# Mutating an antibody Fv against very short patch repair endonuclease

The target was very short patch repair endonuclease from Veillonellaceae, possibly just one domain of it.

Target sequence: MARIRSKDTKSEIWLRKKLFAKGYRYRKNVKNVKGHPDAWFSRYNIALFIHGCFWHRHKGGRYAYMPKSRIEFWTDKFQKNVERDQTVRNELEAARIKMLIIWECMIKQMMRQEQYSDEVLNQIEDFL

Starting Fv: VH: QVQLVQSGAEVKKPGSSVKVSCKASGGLFKFYKISWVRQAPGQGLEWMGGIGIRIVATNYAQKFQGRVTITADESSAYMELSSLRSEDTAVYYCATGAYKEKTRAFAYWGQGTLVTVSS VL: DIQMTQSPSTLSASVGDRVTITCRASQNMGNKNAWYQQKPGKAPNLLIYKQSKLGTGVPSRFSGSGSGTEFTLTISSLQPDDLATYYCQQRRNRWTFGQGTKVEVK

Structure prediction before any mutation:
């Protein structure tokens, strides 16, 4: 099932503007690439995914907690999301499309801390 | 203080696959990217690919695209090379840089793993 | 991929000599280079990165210079311990190595 969004988040807009300012060109919300990436960099053959830490279970992220009630319900939902993420990775790798994942909590920290932002942007450029 | 310990030497037949591991004491999270570099006997260094740790991404050298798969868990990175040929006989290294030194150059190297491909 | 070409491929020099190894890139690398030393039977060691920054514990007789498409490694006074093969690397995209320069001490 495609990810449902009515608006781009503040974090997503901020990151895209930073990458655009550095000269990287992309199409957003492309549906014809497996997994419906948040940005498609056709020049580099890279699919960018911005993952929410809660739903995509970013280990070590501050938002990837386990809700205290209805544990069985939430365990099943999280496992299905992790399995879908792995399926998308496998399909993109088979198609020789590079997958780049950036966690939303990382973007939020980039927005607060310039040194952290510079370091993460440098790491992104290692793959572009 | 950083130690990268690789799995032991392997002897493989042509057409098979090999999977080499690289374990970091204290886990992988302190590194930018774990890369794999090989060196055939008497030859130079050849970068094969790498996997980002905090930013999850893989990148492969064009020569190995389609034959190499690089993965990682919390403590170890893995390199799997398929459809082995005698030309794949080499020492395989994992290499990386850490956030503390603020360098992505290869400041840390594993000890190397000899893979011999023979009939 | 960016091609890296080292010269010379082999170099023989006396103790105390100034030694220079050159690496040329097929495309502009900015400052995204590195130099490594490898002794026989050992893993490589980082010498230089970001044009001229010394790796941890690297003697000050090693220095790096250059930018863009041409980079040099200089050993100001060659020592017997510097017998090794030296590799340049680009780190801009798909991190290719030069073919190596074997340094022999007379």
């Amino acid at each position: 099932m495609a990810r449902i969004r009515s608006k781009d988040t503040k974090s997503e807009i901020w990151l895209r503007k930073k990458l655009f300012a550095k000269g990287y060109r992309y199409r957003k919300n492309v549906k014809n690439v497996k997994g419906h990436p948040d940005a498609w960099f056709s020049r580099y053959n890279i699919a960018l995914f911005i993952h929410g830490c809660f739903w995509h279970r970013h280990k070590g992220g501050r938002y990837a907690y386990m809700p205290k009630s209805r544990i069985e319900f939430w365990t099943d939902k999280f496992q299905k999301n992790v399995e879908r993420d792995q399926t998308v990775r496998n399909e993109l790798e088979a198609a020789r499309i590079k997958m780049l994942i950036i966690w939303e909590c990382m973007i939020k920290q980039m927005m607060r801390q310039e040194q952290y932002s510079d370091e993460v942007l440098n790491q992104i450029e290692d793959f572009l | 203080q950083v130690q990268l310990v690789q799995s032991g030497a392997e002897v493989k037949k042509p057409g098979s696959s090999v999977k080499v591991s690289c374990k970091a004491s204290g886990g992988l999270f302190k590194f930018y990217k774990i890369s794999w570099v090989r060196q055939a006997p008497g030859q130079g260094l050849e970068w094969m690919g790498g996997i980002g740790i905090r930013i999850v991404a893989t990148n492969y050298a064009q020569k190995f695209q389609g034959r190499v798969t690089i993965t990682a868990d919390e403590s170890s990175a893995y390199m799997e090379l398929s459809s082995l040929r005698s030309e794949d006989t080499a020492v395989y290294y994992c290499a990386t840089g850490a956030y503390k030194e603020k360098t992505r150059a290869f400041a840390y190297w594993g000890q190397g793993t000899l893979v011999t491909v023979s009939s | 991929d960016i091609q890296m070409t080292q010269s010379p491929s082999t170099l023989s020099a006396s103790v105390g000599d100034r030694v220079t190894i050159t690496c040329r890139a097929s495309q502009n690398m900015g400052n995204k280079n590195a130099w490594y030393q490898q002794k026989p039977g050992k893993a490589p060691n980082l010498l230089i990165y970001k044009q001229s920054k010394l790796g941890t514990g690297v003697p000050s007789r090693f220095s790096g210079s250059g930018s863009g498409t041409e980079f040099t490694l200089t050993i100001s006074s060659l020592q017997p311990d510097d017998l090794a093969t030296y590799y340049c690397q680009q780190r801009r995209n798909r991190w290719t190595f030069g073919q190596g320069t074997k340094v022999e001490v007379k």

All structures and binding effects described here were computed, and none was measured. The prefixes H: and L: mark the antibody's heavy and light chains, and unprefixed residues belong to the target. Numbering is sequential along each chain.

The starting Fv sat against a target helix bearing Glu119, Asn122, Gln123, Ile124, Asp126 and Phe127, and a neighboring strand bearing Lys98, Leu100, Ile101 and Ile102. CDR-H2 covered the hydrophobic residues, while CDR-H1 and CDR-H3 mostly met the helix's polar side chains. Each trial was compared with its parent, the best design up to that point.

## Trial 1: H:Y32K/H:N59D

Binding-wise, the H:Y32K/H:N59D variant was predicted to be severely impaired. In the parent, H:Tyr32 of CDR-H1 hydrogen-bonded to Glu119 and lay against Gln123, while H:Asn59 of CDR-H2 rested on Phe127. The variant could not be placed reliably. Losing a ring or putting a charge beside Phe127 could each have been costly.

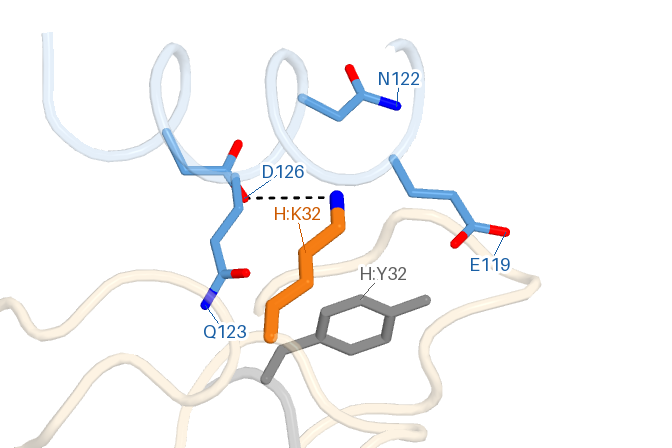
H:Y32K near Glu119, Gln123 and Asp126, with the old side chain in gray, the new one in orange and target residues in blue. In every panel, a dashed line is a polar contact in that particular model; only those that persist from model to model count as bonds in the text.

## Trial 2: H:A57I/L:R94E

H:A57I/L:R94E was computed to be highly unfavorable for binding. H:Ala57 of CDR-H2 had nestled against Leu100 and Phe127, and L:Arg94 of CDR-L3 had sat near the like-charged Lys98. No trustworthy pose emerged. Glutamate should ease that repulsion, so crowding by isoleucine seemed the likelier problem.

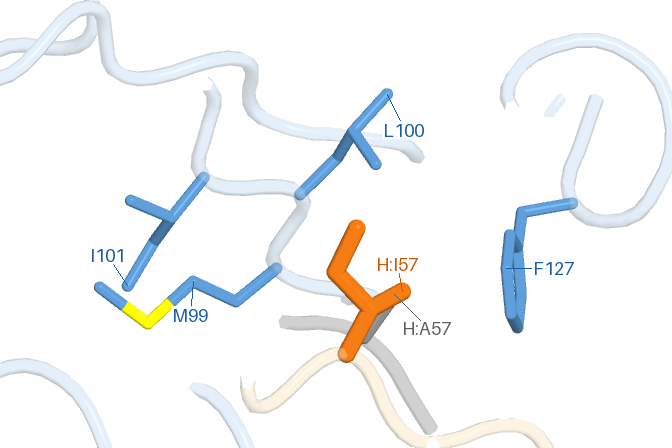
H:A57I near Leu100, Ile101 and Phe127, with the variant laid onto the parent's pose.

## Trial 3: H:A57V/L:R94W

The predicted outcome of H:A57V/L:R94W was a loss of binding. Again the Fv's position was uncertain. Valine, like isoleucine, branches close to the backbone and may not have fitted alanine's space by Leu100 and Phe127, although the bulky tryptophan could also have contributed.

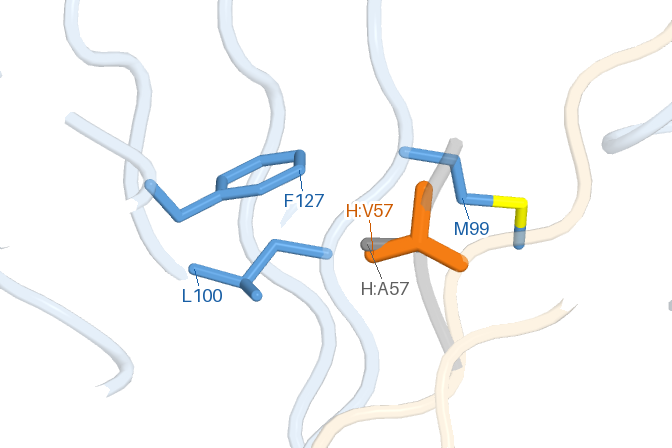
H:A57V beside Met99, Leu100 and Phe127.

## Trial 4: H:G52L/H:V56E

According to the prediction, the H:G52L/H:V56E variant bound better than the parent, and it became the new parent. In CDR-H2, H:Gly52 had only grazed Phe127, whereas leucine lay against Gln123, Asp126 and Phe127. H:Val56 had touched Ile101 and shared a backbone hydrogen bond with it, but glutamate found no lasting partner.

Filling the space beside Phe127 plausibly drove the gain, though neither mutation was tried alone. Elsewhere, H:Arg54 reached Tyr116 and Val120, and L:Arg92 came near the like-charged Arg43.

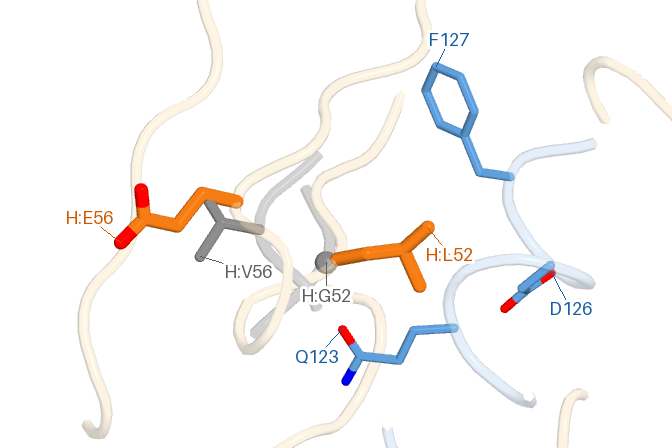
H:G52L/H:V56E with Gln123, Asp126 and Phe127, the old binder laid onto the new pose.

## Trial 5: H:T58I/H:T103R

Binding-wise, the H:T58I/H:T103R variant was predicted to be essentially unchanged, so the parent stayed. Position H:58 in CDR-H2 merely brushed Phe127 with either side chain. In CDR-H3, arginine replaced an unengaged threonine and hydrogen-bonded to Asp126 and the Leu128 backbone. Such bonds may do little more than replace bonds to water.

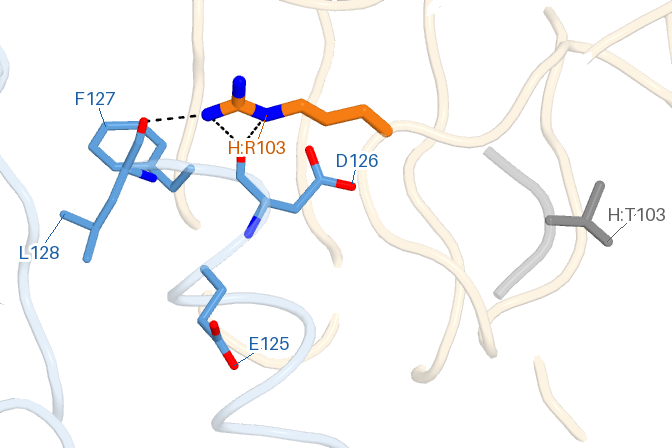
H:T103R near Asp126, Phe127 and Leu128, the old binder laid onto the new pose.

## Trial 6: L:R92E/L:R94E

L:R92E/L:R94E was computed to be favorable for binding and was carried forward. These CDR-L3 arginines had faced positive charges, Arg43 and Lys98 respectively. Now L:Glu92 formed a salt bridge with Arg43, and L:Glu94 lightly touched Lys98.

H:Lys30 also gained a backbone hydrogen bond to Gln123, H:Phe31 met Glu119, and H:Ile55 reached Met106. Those contacts had appeared in trial 5 without a net benefit, which pointed to relief of charge repulsion as the cause here.

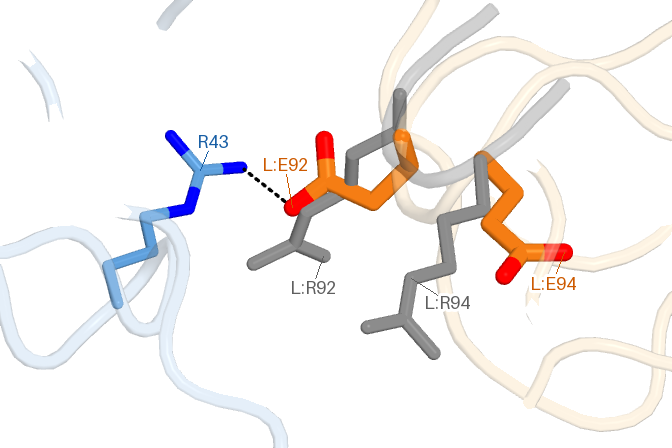
L:R92E/L:R94E with Arg43, the old binder laid onto the new pose.

## Trial 7: H:Y32E/H:T58F

The predicted outcome of H:Y32E/H:T58F was a large loss of binding, with no dependable pose. H:Tyr32 and H:Thr58 had made only glancing contact with Gln123 and Phe127, respectively, so lost contacts explained little. A carboxylate near the acidic helix, or a ring too large for position H:58, might have been responsible.

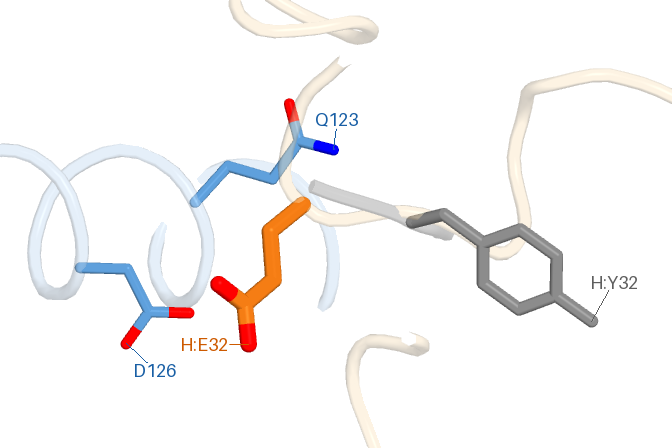
H:Y32E beside Gln123 and Asp126.

## Trial 8: H:Y32H/H:I55L

According to the prediction, the H:Y32H/H:I55L variant bound worse than the parent. Histidine skimmed Gln123 just as tyrosine had. H:Ile55 of CDR-H2 had fitted among Ile102, Met106, Val120, Gln123 and Ile124, and leucine kept all of these but Val120. H:Lys33 also lost its salt bridge to Asp126. Leucine's different branching may have suited the patch less well, despite its similar hydrophobicity.

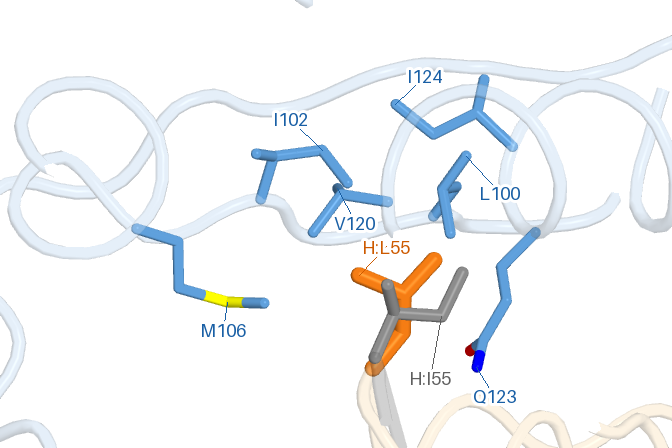
H:I55L among Ile102, Met106, Val120, Gln123 and Ile124.

## Trial 9: H:F31N/H:R54L

Binding-wise, the H:F31N/H:R54L variant was predicted to be improved, and it became the parent. H:Asn31 in CDR-H1 touched Glu119 as phenylalanine had. At H:54, arginine had leaned on Tyr116 and formed a salt bridge with Glu119. Leucine instead lay across Tyr116, Glu119 and Val120, keeping the backbone hydrogen bond to Gln123.

Nonpolar coverage may have been worth more here than a salt bridge, but the rest of the interface changed too. H:Lys102 paired with Glu125 and L:Arg91 with Asp126, while H:Arg104 let go of Asn122 and Asp126, and L:Glu92 lost its bridge to Arg43.

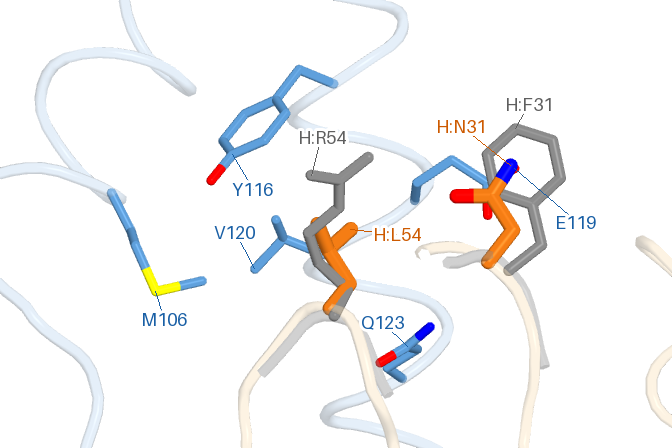
H:R54L/H:F31N near Tyr116, Glu119, Val120 and Gln123.

## Trial 10: H:L52I/H:T103R

H:L52I/H:T103R was computed to be unfavorable for binding. Isoleucine touched the same residues as H:Leu52, and the previously idle position H:103 gained salt bridges to Glu119 and Asp126. However, the H:Lys102–Glu125 and L:Arg91–Asp126 bridges disappeared. The exchange may have been a poor one, or isoleucine may have fitted less snugly.

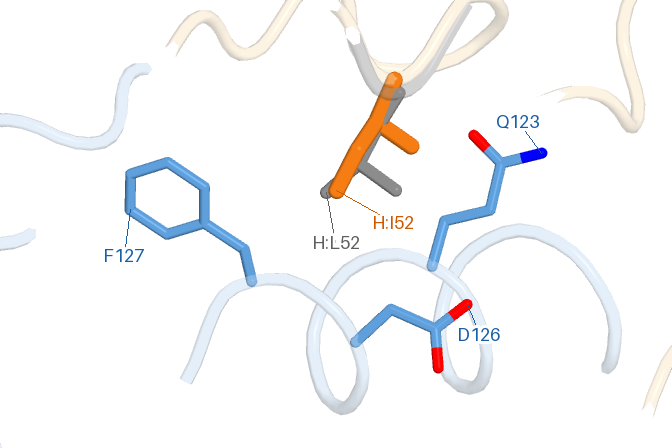
H:L52I against Gln123, Asp126 and Phe127.

## Trial 11: H:F29L/H:I55L

The predicted outcome of H:F29L/H:I55L was weaker binding. Position H:29 in CDR-H1 had no steady hold on the target before or after. H:Leu55 kept Gln123 and Ile124 but lost Ile102, Met106 and Val120, and the H:Lys102–Glu125 bridge also went. This strengthened the case for isoleucine, though H:Phe29 might have been supporting its own loop.

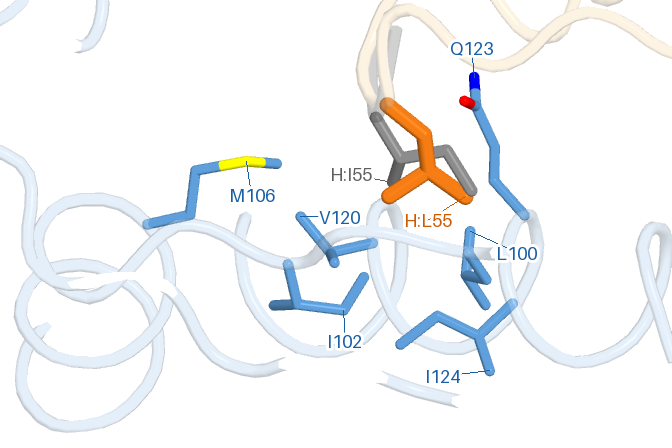
H:I55L with Ile102, Met106, Val120, Gln123 and Ile124.

## Trial 12: H:K30S/H:T103R

According to the prediction, the H:K30S/H:T103R variant bound about as well as the parent, which was retained. Position H:30 in CDR-H1 bonded to Gln123 through its backbone, so serine could do the same job as lysine. H:Arg103 gained a salt bridge to Glu119 while H:Lys102 lost its bridge to Glu125, apparently an even trade.

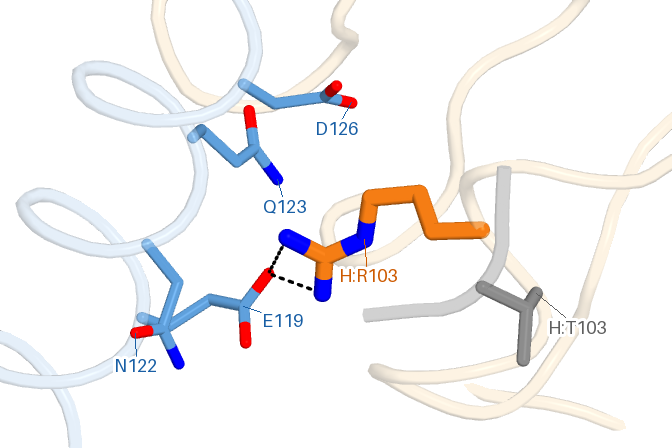
H:T103R near Glu119, Asn122 and Asp126, the old binder laid onto the new pose.

## Trial 13: H:L52I/H:I55L

Binding-wise, the H:L52I/H:I55L variant was predicted to be greatly impaired. H:Ile52 lost Asp126. H:Leu55 picked up Leu100 but gave up Ile102, Met106, Val120 and its backbone hydrogen bond to Gln123. Between them, H:Leu54 slipped off Tyr116 and Glu119. Two seemingly conservative swaps had loosened much of CDR-H2, suggesting that its fit depended on exact shape.

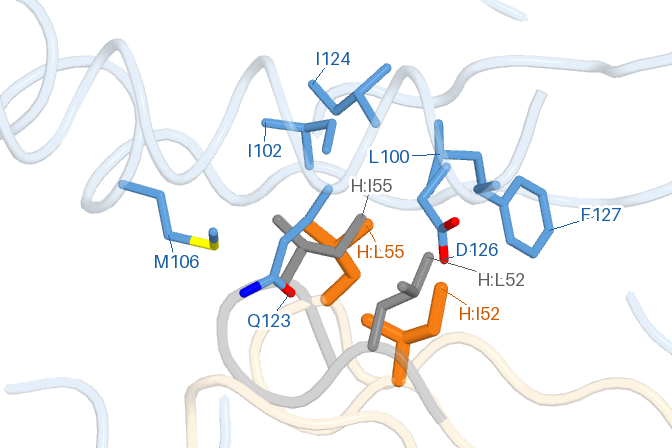
H:I55L/H:L52I with Leu100, Ile102, Gln123, Ile124, Asp126 and Phe127.

## Trial 14: H:K33H/H:L54N

H:K33H/H:L54N was computed to be strongly unfavorable for binding. In CDR-H1, histidine touched Phe127 but lost H:Lys33's salt bridge to Asp126. H:Asn54 hydrogen-bonded to Tyr116 but lacked leucine's contacts with Glu119, Val120 and Gln123. The Fv also shifted on the target. A mostly neutral ring and a short polar side chain were probably poor substitutes for a positive charge and a hydrophobic anchor.

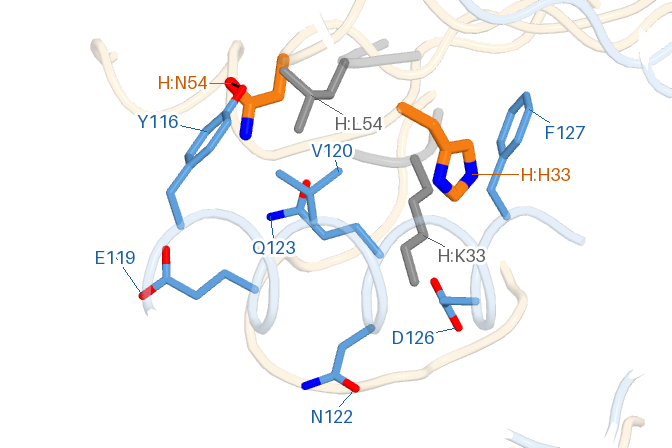
H:L54N/H:K33H near Tyr116, Glu119, Val120, Asp126 and Phe127.

## Trial 15: H:T103R/L:N33L

The predicted outcome of H:T103R/L:N33L was no real change in binding, and neither mutation was kept. Position L:33 in CDR-L1 did not engage the target as asparagine or leucine. H:Arg103 again paired with Glu119 as the H:Lys102–Glu125 bridge vanished, seemingly moving an interaction without adding one.

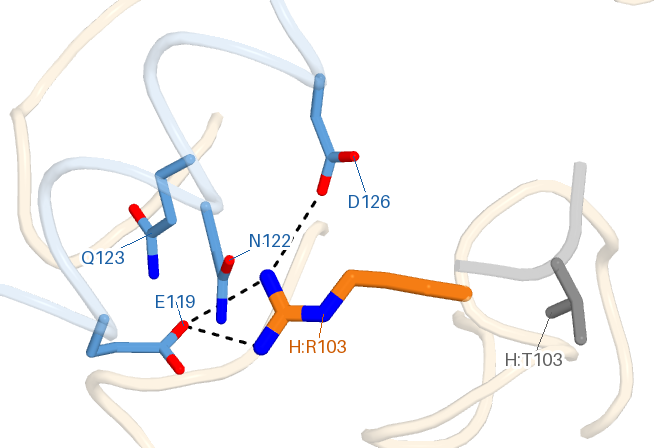
H:T103R beside Glu119, Asn122 and Asp126.

## Trial 16: H:N59S/H:T103R

According to the prediction, the H:N59S/H:T103R variant bound much like the parent, which stayed in place. Serine, like H:Asn59, only grazed Lys98 and Phe127. H:Arg103 this time rested against Asp126, and the H:Lys102–Glu125 bridge was again absent. The arginine's varying partners suggested that it had no well-defined site.

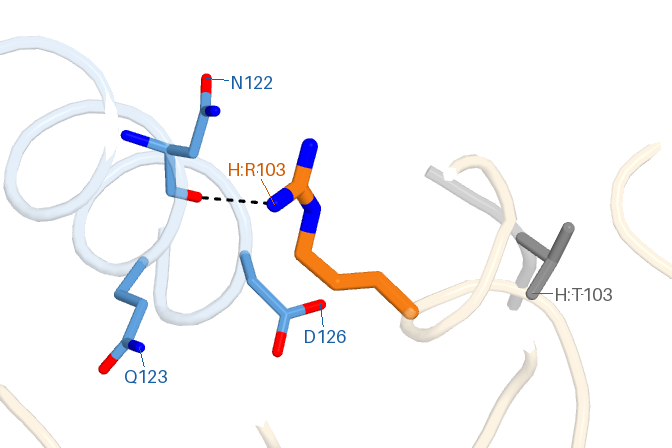
H:T103R near Asn122, Gln123 and Asp126, the old binder laid onto the new pose.

## The final design and what the target wants

The best design came from trial 9 and carried H:F31N/H:G52L/H:R54L/H:V56E/L:R92E/L:R94E. It was predicted to bind far better than the starting Fv, with moderate confidence in the modelled interface.

Final Fv: VH: QVQLVQSGAEVKKPGSSVKVSCKASGGLFKNYKISWVRQAPGQGLEWMGGILILIEATNYAQKFQGRVTITADESSAYMELSSLRSEDTAVYYCATGAYKEKTRAFAYWGQGTLVTVSS VL: DIQMTQSPSTLSASVGDRVTITCRASQNMGNKNAWYQQKPGKAPNLLIYKQSKLGTGVPSRFSGSGSGTEFTLTISSLQPDDLATYYCQQRENEWTFGQGTKVEVK

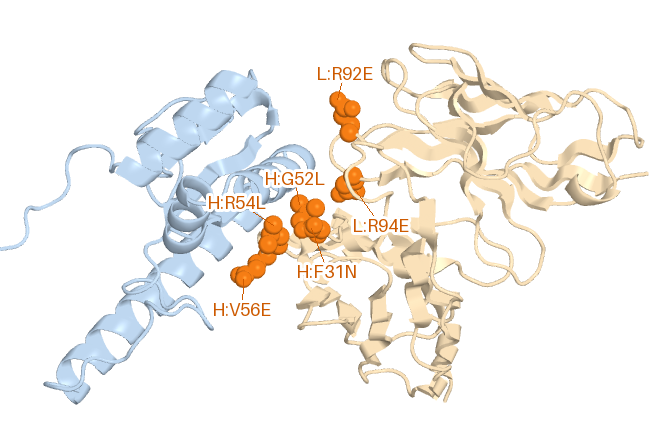
The final complex, with the target in pale blue, the binder in pale orange and side chains that differ from the start as orange spheres.

Above all, the predictions favored a closely fitted, hydrophobic CDR-H2. H:Leu52 covered Gln123, Asp126 and Phe127, and H:Leu54 covered Tyr116, Glu119 and Val120. H:Ile55 sat among Ile102, Met106, Val120 and Ile124, with the small H:Ala57 against Phe127. The backbones of H:Lys30, H:Leu54 and H:Ile55 all hydrogen-bonded to Gln123.

Around this core, they favored matching charges: H:Lys33 and L:Arg91 at Asp126, H:Lys102 at Glu125, and glutamate over arginine at L:92 and L:94, on the side toward Arg43 and Lys98. Hydrogen bonds from H:Glu56 to His58 and from framework H:Gln62 to Arg96 completed the rim.

The predictions argued against swapping leucine and isoleucine at H:52 or H:55, enlarging H:Ala57, replacing H:Tyr32 or H:Lys33, and putting a short polar residue at H:54. Arginine at H:103 brought no evident benefit. Because every trial changed two residues, these preferences for single positions remained inferences.